Shaping a minibinder to a helical surface of ketosteroid isomerase

The chemical problem at this site was to cover a shallow, partly nonpolar surface bordered by charges. Its helices presented alanine, glycine, leucine and aromatic residues, while aspartates and arginine lay around the edges, where burial costs water unless a polar partner is supplied. The target was ketosteroid isomerase from Alphaproteobacteria, and the binder was a 72-residue miniprotein. All structures and binding effects described here were computed, and none was measured.

Target sequence: MASFPPNTGTARTTDTAETNKAIVRRAFEEWANGGTRFFDILDDKAKWTIAGSGTSAQTFHDRNAFLAGGYGPIADRFATPMKPEVLGIYADGDEVIIRWDGAAEMKDGQTYRNSYAWFFRMRSGKVIEATAFLDLPTYDAALDGKPLPPWPTI

Starting binder sequence: MENYTKEEAKKILIEYLESQGLDLKRFKNGDISFAYLVYEVDSLYEKYSEIGTKEELEEVKRMREIMKILMQ

Folding the sequences together gives this model.
């Protein structure tokens, strides 16, 4: 069978970036359609950094710590699941960058909105490091059950 | 689940997850969110639906029923 191309492993750098981008895009699409398993994309030992300053800015040193300390507390404030809107996905080698807006109705009747830039380092189809940029004053107000800062409207 | 309060259900789920190897003792009980417990119980449900023993699957299904108390 001389027609089979050689399998050169994980592909060239461009193919790796496109594969990583596709994995992340699908995870966001499933999330936007009501999926509840987005963070399965994280390796068990993935680090997650919330960038910036203040009490929420920190690094979680494994997936379980992130789910418990990063995801869980804010998700508990929501009456409706977070709904992401992806504005762009970009990849270079093993890194994927996602610009996205999120919205959720909160249990206290407020509407939570935030703007995110997530930087994922990928290995073997999983995120092994993530850095999240977002508006921390809004995030912290939501965590604390306080009135949210004004969010621009269209 | 006529006998469990939300706090009792939370404690049962924490104990279950610890029995499954999660290190929840590094978190204060008051700081363990409902959303986190739901996420991890559903993770085990997916796992045991694919590769679990009958007993493992039955146990996690019972935990998912208890989890519904937290959804009220």
């Amino acid at each position: 069978m001389a027609s089979f191309p050689p399998n050169t492993g994980t592909a060239r750098t461009t193919d790796t970036a496109e594969t990583n981008k596709a994995i992340v895009r699908r995870a966001f699409e499933e999330w936007a359609n009501g999926g509840t398993r987005f963070f399965d994309i994280l390796d068990d030992k993935a680090k997650w950094t919330i960038a910036g300053s203040g009490t929420s800015a920190q690094t979680f040193h494994d997936r379980n710590a992130f789910l418990a300390g990063g995801y869980g507390p804010i998700a508990d404030r929501f009456a409706t699941p977070m709904k992401p809107e992806v504005l762009g996905i970009y990849a270079d080698g093993d890194e994927v960058i996602i610009r996205w807006d999120g919205a959720a109705e909160m249990k206290d009747g407020q509407t939570y909105r935030n703007s995110y830039a997530w930087f994922f380092r990928m290995r073997s189809g999983k995120v092994i490091e993530a850095t999240a940029f977002l508006d921390l004053p809004t995030y912290d107000a939501a965590l604390d059950g306080k009135p949210l800062p004004p969010w621009p409207t269209i | 689940m006529e006998n469990y309060t939300k706090e009792e259900a939370k404690k049962i789920l924490i104990e279950y997850l610890e029995s499954q190897g999660l290190d929840l003792k590094r978190f204060k009980n008051g700081d363990i969110s409902f959303a986190y417990l739901v996420y991890e119980v559903d993770s085990l449900y997916e796992k045991y639906s694919e590769i679990g023993t009958k007993e493992e699957l039955e146990e996690v299904k019972r935990m998912r029923e208890i989890m519904k108390i937290l959804m009220q």

The binder met the site with its second helix and the preceding loop. Each variant was made from, and compared with, the best design at that point, called the template. All substitutions were in the binder.

1. Consider valine in place of Tyr36, which was predicted to worsen binding severely. The tyrosine, on the second helix, had lain against target Asn64, Leu67 and Ala68 and hydrogen-bonded to Asn64. The variant could not be placed reliably on the target. Valine probably lacked the reach, and its branching near the backbone also suits helices poorly.

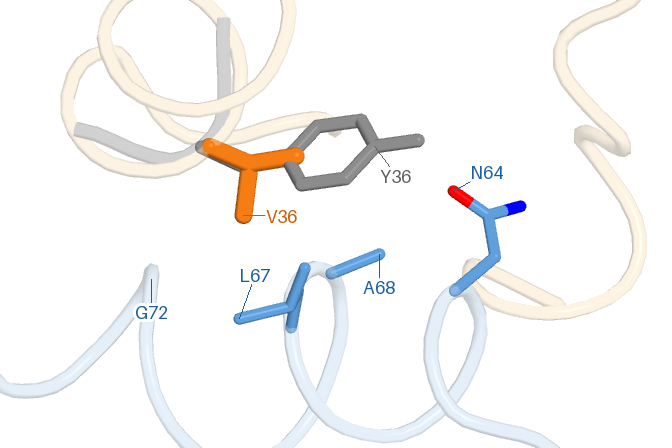
Valine in place of Tyr36, laid onto the earlier pose near target Asn64, Leu67 and Ala68, with the old side chain gray, the new one orange and target residues blue. Here and below, any dashes link polar atoms that lie close in one sampled model; the text goes by what most predictions agree on, which may be fewer bonds.

2. Computationally, the binder carrying asparagine in place of Asp23 and glutamine in place of Tyr39 bound far less favorably than the template. Asp23, in the loop, had only grazed target Asn64. Helical Tyr39 had nestled among target Arg37, Phe39, Leu67 and Tyr71, with hydrogen bonds to Arg37, Asp40 and the Phe39 backbone. No dependable pose remained. The lost ring was the likelier cause, though the pairing left that unproven.

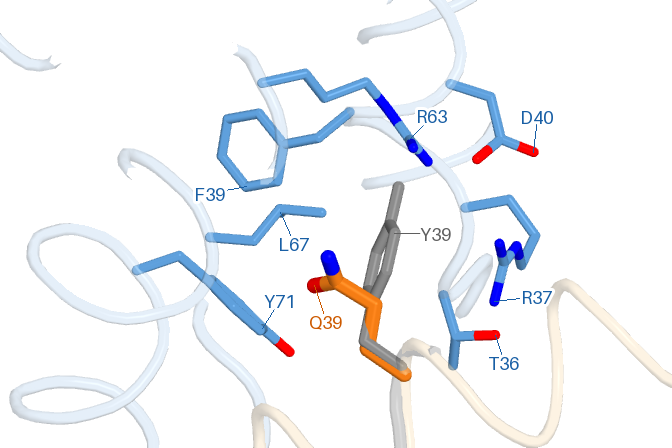
Glutamine in place of Tyr39, laid onto the earlier pose near target Arg37, Phe39, Asp40 and Leu67.

3. Alanine in place of Phe27 with glycine in place of Tyr39 was evaluated, and the predicted effect was strongly unfavorable. Phe27 had reached from the loop to target Ala65 and Ala68. With both rings gone, the binder's position became uncertain. Glycine would empty the tyrosine's niche and might loosen the helix, but the two effects could not be separated.

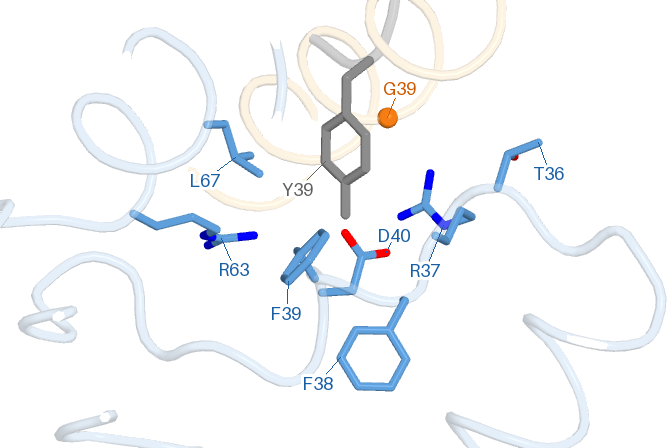
Glycine in place of Tyr39, near target Arg37, Phe39, Asp40 and Leu67.

4. Consider glutamine in place of Ser43, which was expected to worsen binding. The serine, a helical turn beyond Tyr39, had hydrogen-bonded to target Arg37. Glutamine rested against that arginine and bonded to target Arg63 instead, while binder Glu46 lost its salt bridge to Arg37. The longer side chain apparently fitted this polar edge less well.

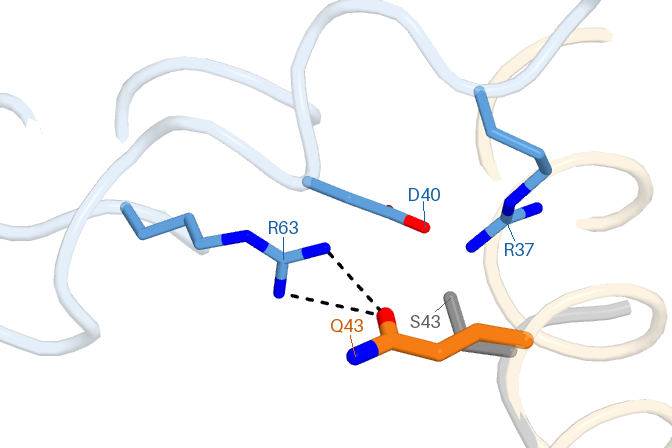
Glutamine in place of Ser43, near target Arg37, Asp40 and Arg63.

5. In the calculations, the binder carrying arginine in place of Ala35 and methionine in place of Tyr39 bound much less favorably than the template. Ala35, early in the helix, had touched target Gly72 and Ala75, its backbone bonded to Asp76. No trustworthy pose emerged. Methionine could not reproduce the tyrosine's flat ring or hydroxyl, so the arginine's own effect stayed unknown.

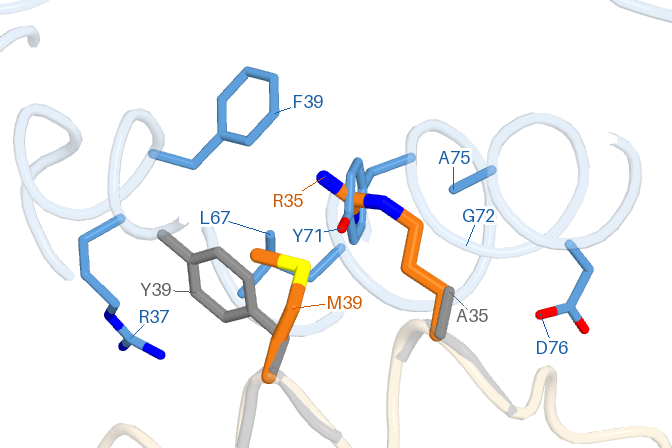
Methionine in place of Tyr39 and arginine in place of Ala35, laid onto the earlier pose near target Arg37, Phe39, Gly72 and Ala75.

6. Aspartate in place of Glu46 was assessed, and the predicted effect was neutral. The glutamate, farther along the helix, had formed a salt bridge with target Arg37 but also sat near the like charge of target Asp40. The shorter aspartate only brushed Arg37. Losing an attraction and a repulsion together may have left the balance unchanged.

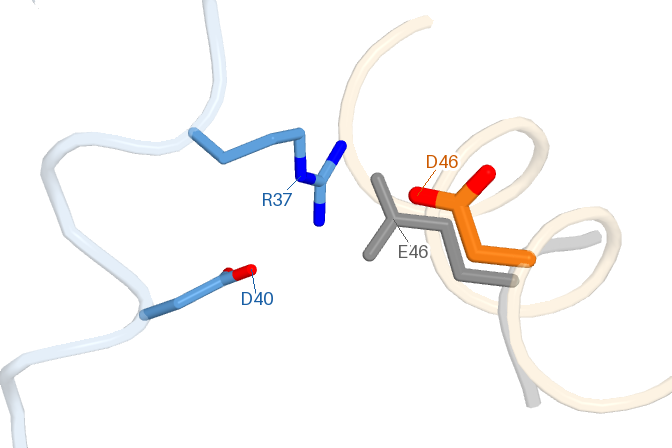
Aspartate in place of Glu46, near target Arg37 and Asp40.

7. Consider alanine in place of Tyr39, which was predicted to weaken binding drastically. The binder no longer had a well-defined pose, and here no second substitution clouded the result. Since alanine favors helices, the likely cause was the missing side chain, with its cover over target Phe39 and Leu67 and its bonding around Asp40.

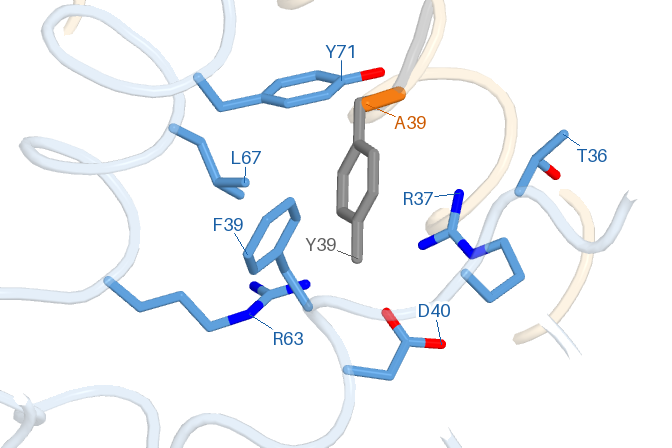
Alanine in place of Tyr39, laid onto the earlier pose near target Arg37, Phe39, Asp40 and Leu67.

8. As modelled, the binder carrying tyrosine in place of Glu40 bound far less favorably than the template. The helical glutamate had only skimmed target Arg63, Asn64 and Leu67, yet the variant could not be positioned with confidence. Such faint contacts did not explain the loss, though a bulky ring may have crowded the interface.

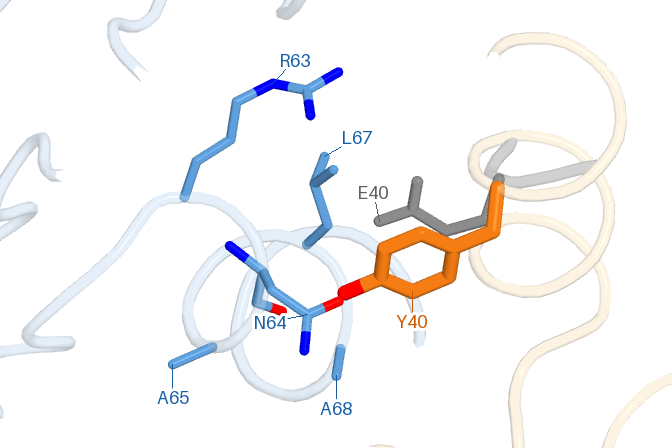
Tyrosine in place of Glu40, laid onto the earlier pose near target Arg63, Asn64 and Leu67.

9. Glutamate in place of Tyr39 was evaluated, and the computed verdict was strongly unfavorable. Again no reliable pose appeared. A carboxylate would sit poorly beside target Phe39, Leu67 and Asp40, but uncharged replacements had fared badly too, which pointed to the absent tyrosine as the common problem.

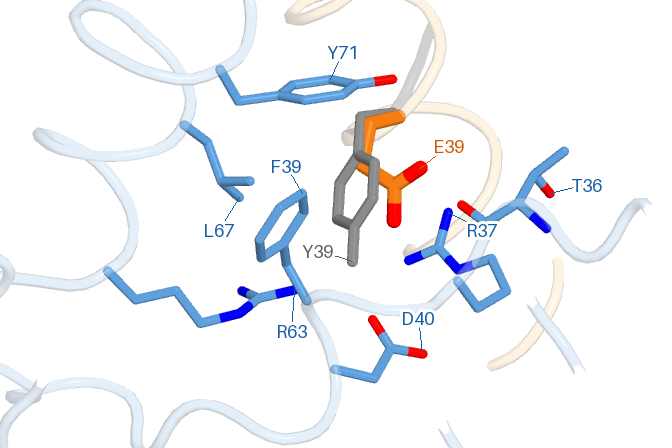
Glutamate in place of Tyr39, laid onto the earlier pose near target Arg37, Phe39, Asp40 and Leu67.

10. Consider methionine in place of Tyr36, which was expected to reduce affinity. It still reached target Asn64, Leu67 and Ala68, but the hydrogen bond to Asn64 disappeared. Binder Ala35 also lost touch with target Ala75, and binder Tyr39 with target Tyr71. The flexible chain may have seated the helix less firmly than the ring had.

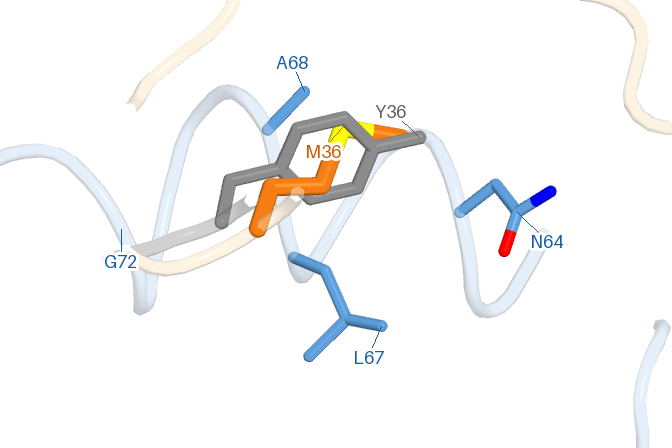
Methionine in place of Tyr36, near target Asn64, Leu67 and Ala68.

11. Computationally, the binder carrying histidine in place of Arg26 and glutamate in place of Asp42 bound comparably to the template. The loop arginine's salt bridge to target Asp62 vanished, and histidine found no lasting partner. Helical position 42 grazed target Arg37 with either acid. The bridge seemed dispensable, perhaps because water competed for both charges.

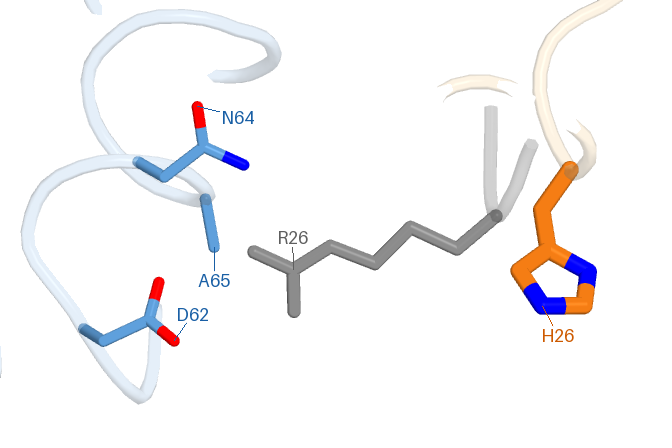
Histidine in place of Arg26, near target Asp62, Asn64 and Ala65.

12. Lysine in place of Leu22 with glycine in place of Ser33 was assessed, and the prediction was strongly unfavorable. Both lay in the loop, Leu22 scarcely reaching target Asn64 and Ser33 resting on target Gly72 and Pro73. The pose became unreliable. Lysine might have disturbed the binder's own packing, or glycine loosened the entry to the helix, but neither was tried alone.

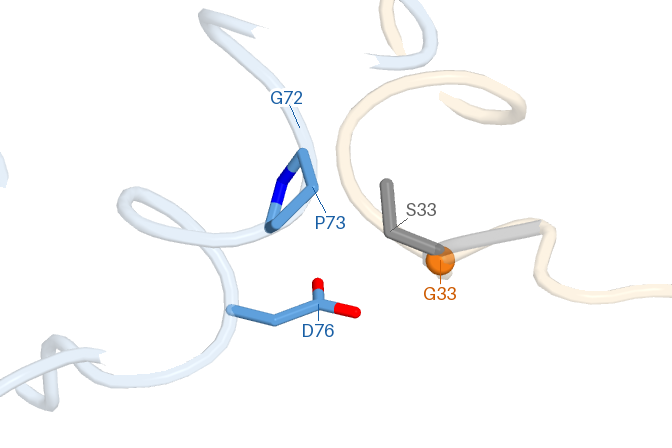
Glycine in place of Ser33, laid onto the earlier pose near target Gly72, Pro73 and Asp76.

13. Consider asparagine in place of both Phe34 and Glu46, which was predicted to improve binding. Position 34, at the start of the helix, kept its backbone hydrogen bond to target Asp76. Asn46 only brushed target Arg37, giving up both the salt bridge and the repulsion from target Asp40. Removing that charge may have helped, as may shedding a ring that did not lie against the target, but neither could be credited alone. This variant became the template.

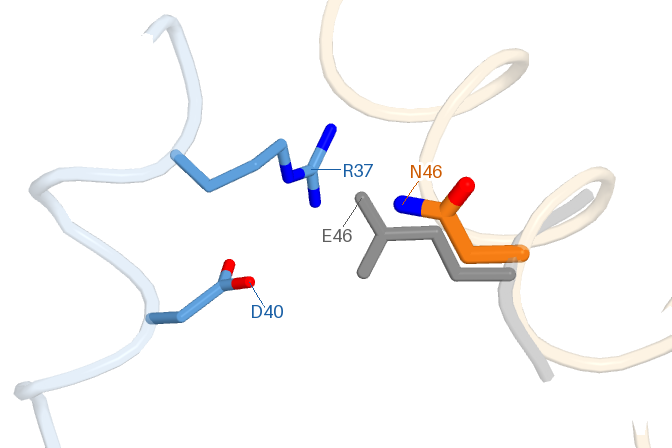
Asparagine in place of Glu46, near target Arg37 and Asp40.

14. In the calculations, the binder carrying tyrosine in place of Ala35 bound more favorably than the template. It kept the contacts with target Gly72 and Ala75 and the backbone bond to Asp76, and it reached target Tyr71, which binder Tyr39 relinquished. Glycine leaves room on a helix face, and the ring probably covered that space better than a methyl group. The substitution was carried forward.

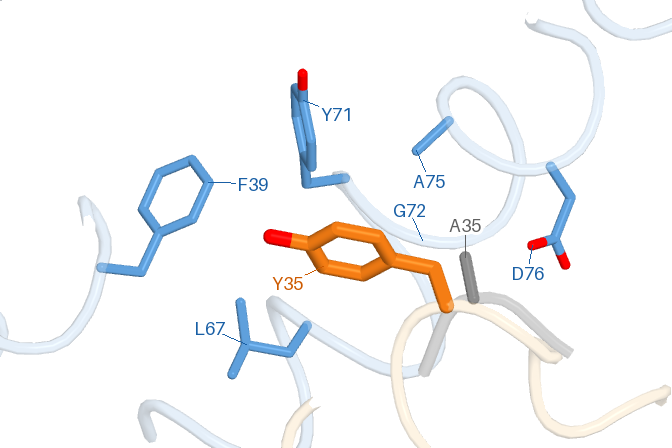
Tyrosine in place of Ala35, near target Tyr71, Gly72, Ala75 and Asp76.

15. Lysine in place of Glu50 was evaluated, and the computed effect was neutral. Neither residue made steady contact with the target from this far end of the helix. Binder Ser33 gained hydrogen bonds to the backbone of target Leu67 and Ala68, without evident benefit, and the template stood.

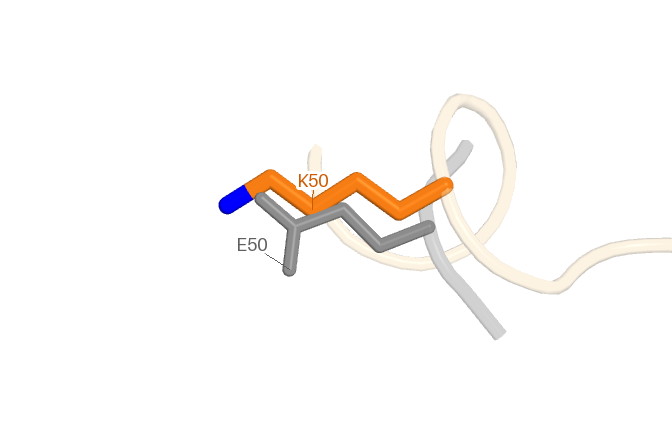
Lysine in place of Glu50, with no target residue close enough to be drawn.

16. Consider glutamate in place of Arg26 with leucine in place of Tyr36, which was expected to leave binding about the same. Glu26 exchanged the bridge to target Asp62 for a hydrogen bond to target His61. Leu36 still covered target Asn64, Leu67 and Ala68 without the hydrogen bond. Binder Ser33 gained contacts with target Ala68 and Asp76, and binder Tyr39 a bond to the target Arg37 backbone. Suitable nonpolar bulk thus seemed sufficient at 36 in this setting, although other changes may have compensated. Neither substitution was kept.

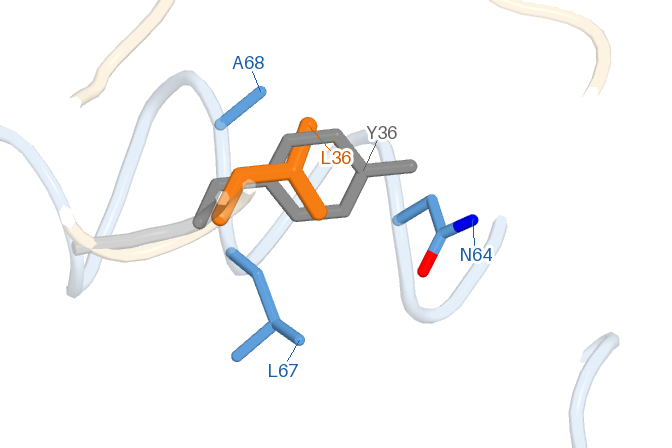
Leucine in place of Tyr36, near target Asn64, Leu67 and Ala68.

17. As modelled, the binder carrying asparagine in place of Phe27 bound more favorably than the template. The ring had lain on target Ala65 and Ala68, whereas asparagine met target Pro73. Binder Lys25 settled against target Asn64, and binder Ser33 bonded to target Asp76 and the Gly72 backbone, while binder Arg26 lost its bridge to target Asp62. The smaller residue apparently let the loop lie differently. This became the template.

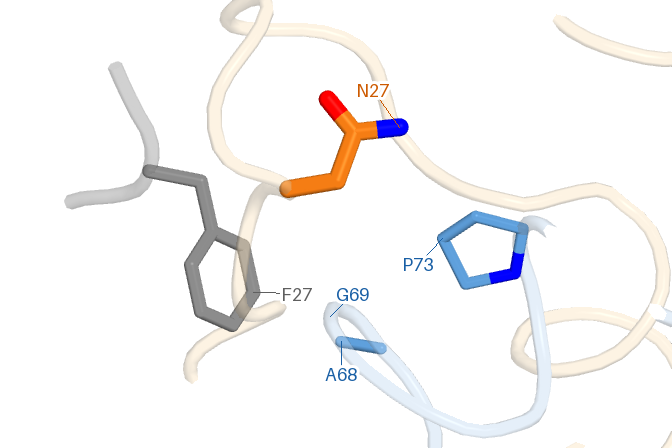
Asparagine in place of Phe27, with the old binder laid onto the new pose, near target Ala68, Gly69 and Pro73.

18. Asparagine in place of Ile51 was assessed, and the prediction was neutral. This helical position had no persistent target contact before or after, consistent with its change in polarity mattering little. The template was retained.

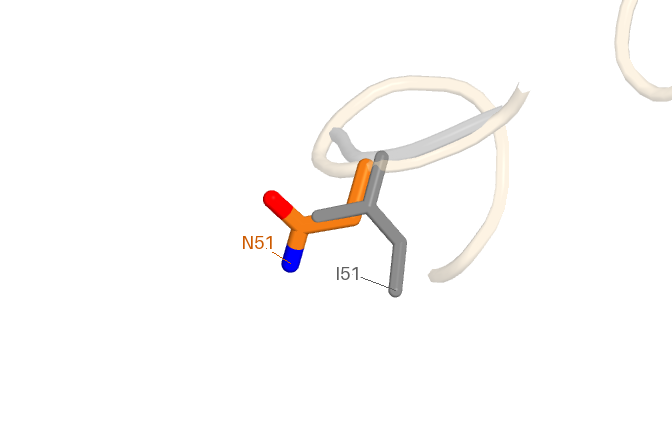
Asparagine in place of Ile51, with no target residue close enough to be drawn.

19. Consider tryptophan in place of Asn27 with aspartate in place of Ser43, which was predicted to worsen binding. Tryptophan left target Pro73 for Asn64 and Ala68, and binder Lys25 lost its contact with Asn64. Asp43 replaced the hydrogen bond to target Arg37 with a salt bridge. Binder Arg26, Ser33 and Tyr36 regained contacts with target Asp62, Pro73 and Asn64, respectively, to no advantage. The large ring may have displaced the loop, or the acid sat too near target Asp40. Neither was kept.

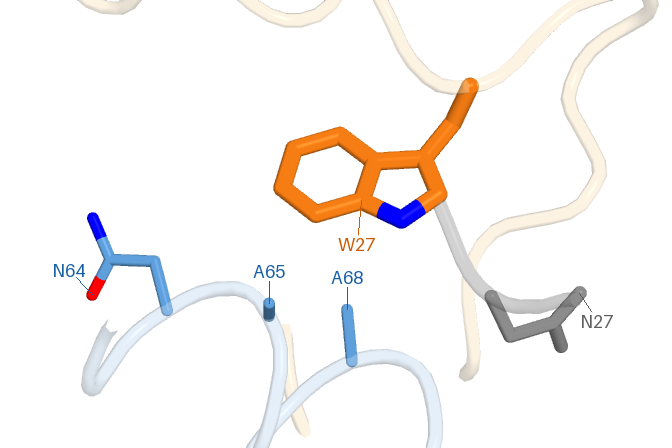
Tryptophan in place of Asn27, with the old binder laid onto the new pose, near target Asn64, Ala65 and Ala68.

The best design overall was variant 17, with asparagine in place of Phe27, Phe34 and Glu46 and tyrosine in place of Ala35. It was predicted to bind far better than the starting design, with a confidently modelled interface.

Final binder sequence: MENYTKEEAKKILIEYLESQGLDLKRNKNGDISNYYLVYEVDSLYNKYSEIGTKEELEEVKRMREIMKILMQ

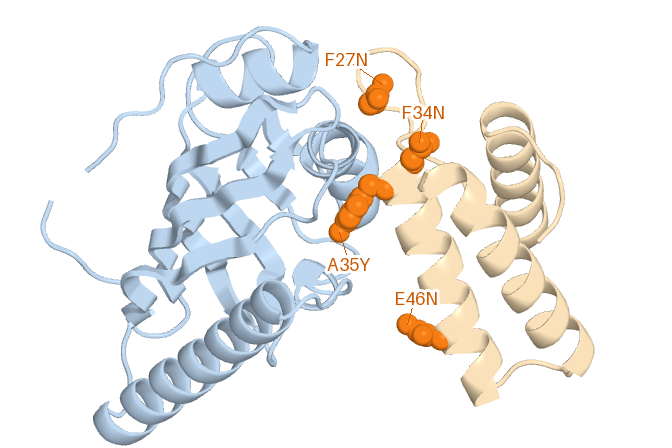
The whole final complex, with the target pale blue, the binder pale orange and side chains that differ from the start as orange spheres.

The predictions favored three tyrosines on the binder's second helix. Tyr39 lay among target Arg37, Phe39 and Leu67 and bonded to Asp40, and every variant lacking it fared far worse. Tyr35 covered target Tyr71, Gly72 and Ala75. Position 36 needed well-shaped bulk over target Asn64, Leu67 and Ala68: tyrosine served, leucine was tolerated in a paired change, and methionine and especially valine fell short.

Around that core, the predictions favored small, neutral polar residues. Binder Ser33 and the backbone at 34 and 35 engaged target Asp76, Ser43 bonded to target Arg37, and Asn27 met target Pro73, with binder Lys25 lying along target Asn64 and Ala68. The asparagines at 34 and 46 were supported only as a pair. The models argued against tyrosine at 40, glutamine at 43 and a large ring at 27, and gave little reason to pursue salt bridges at the rim.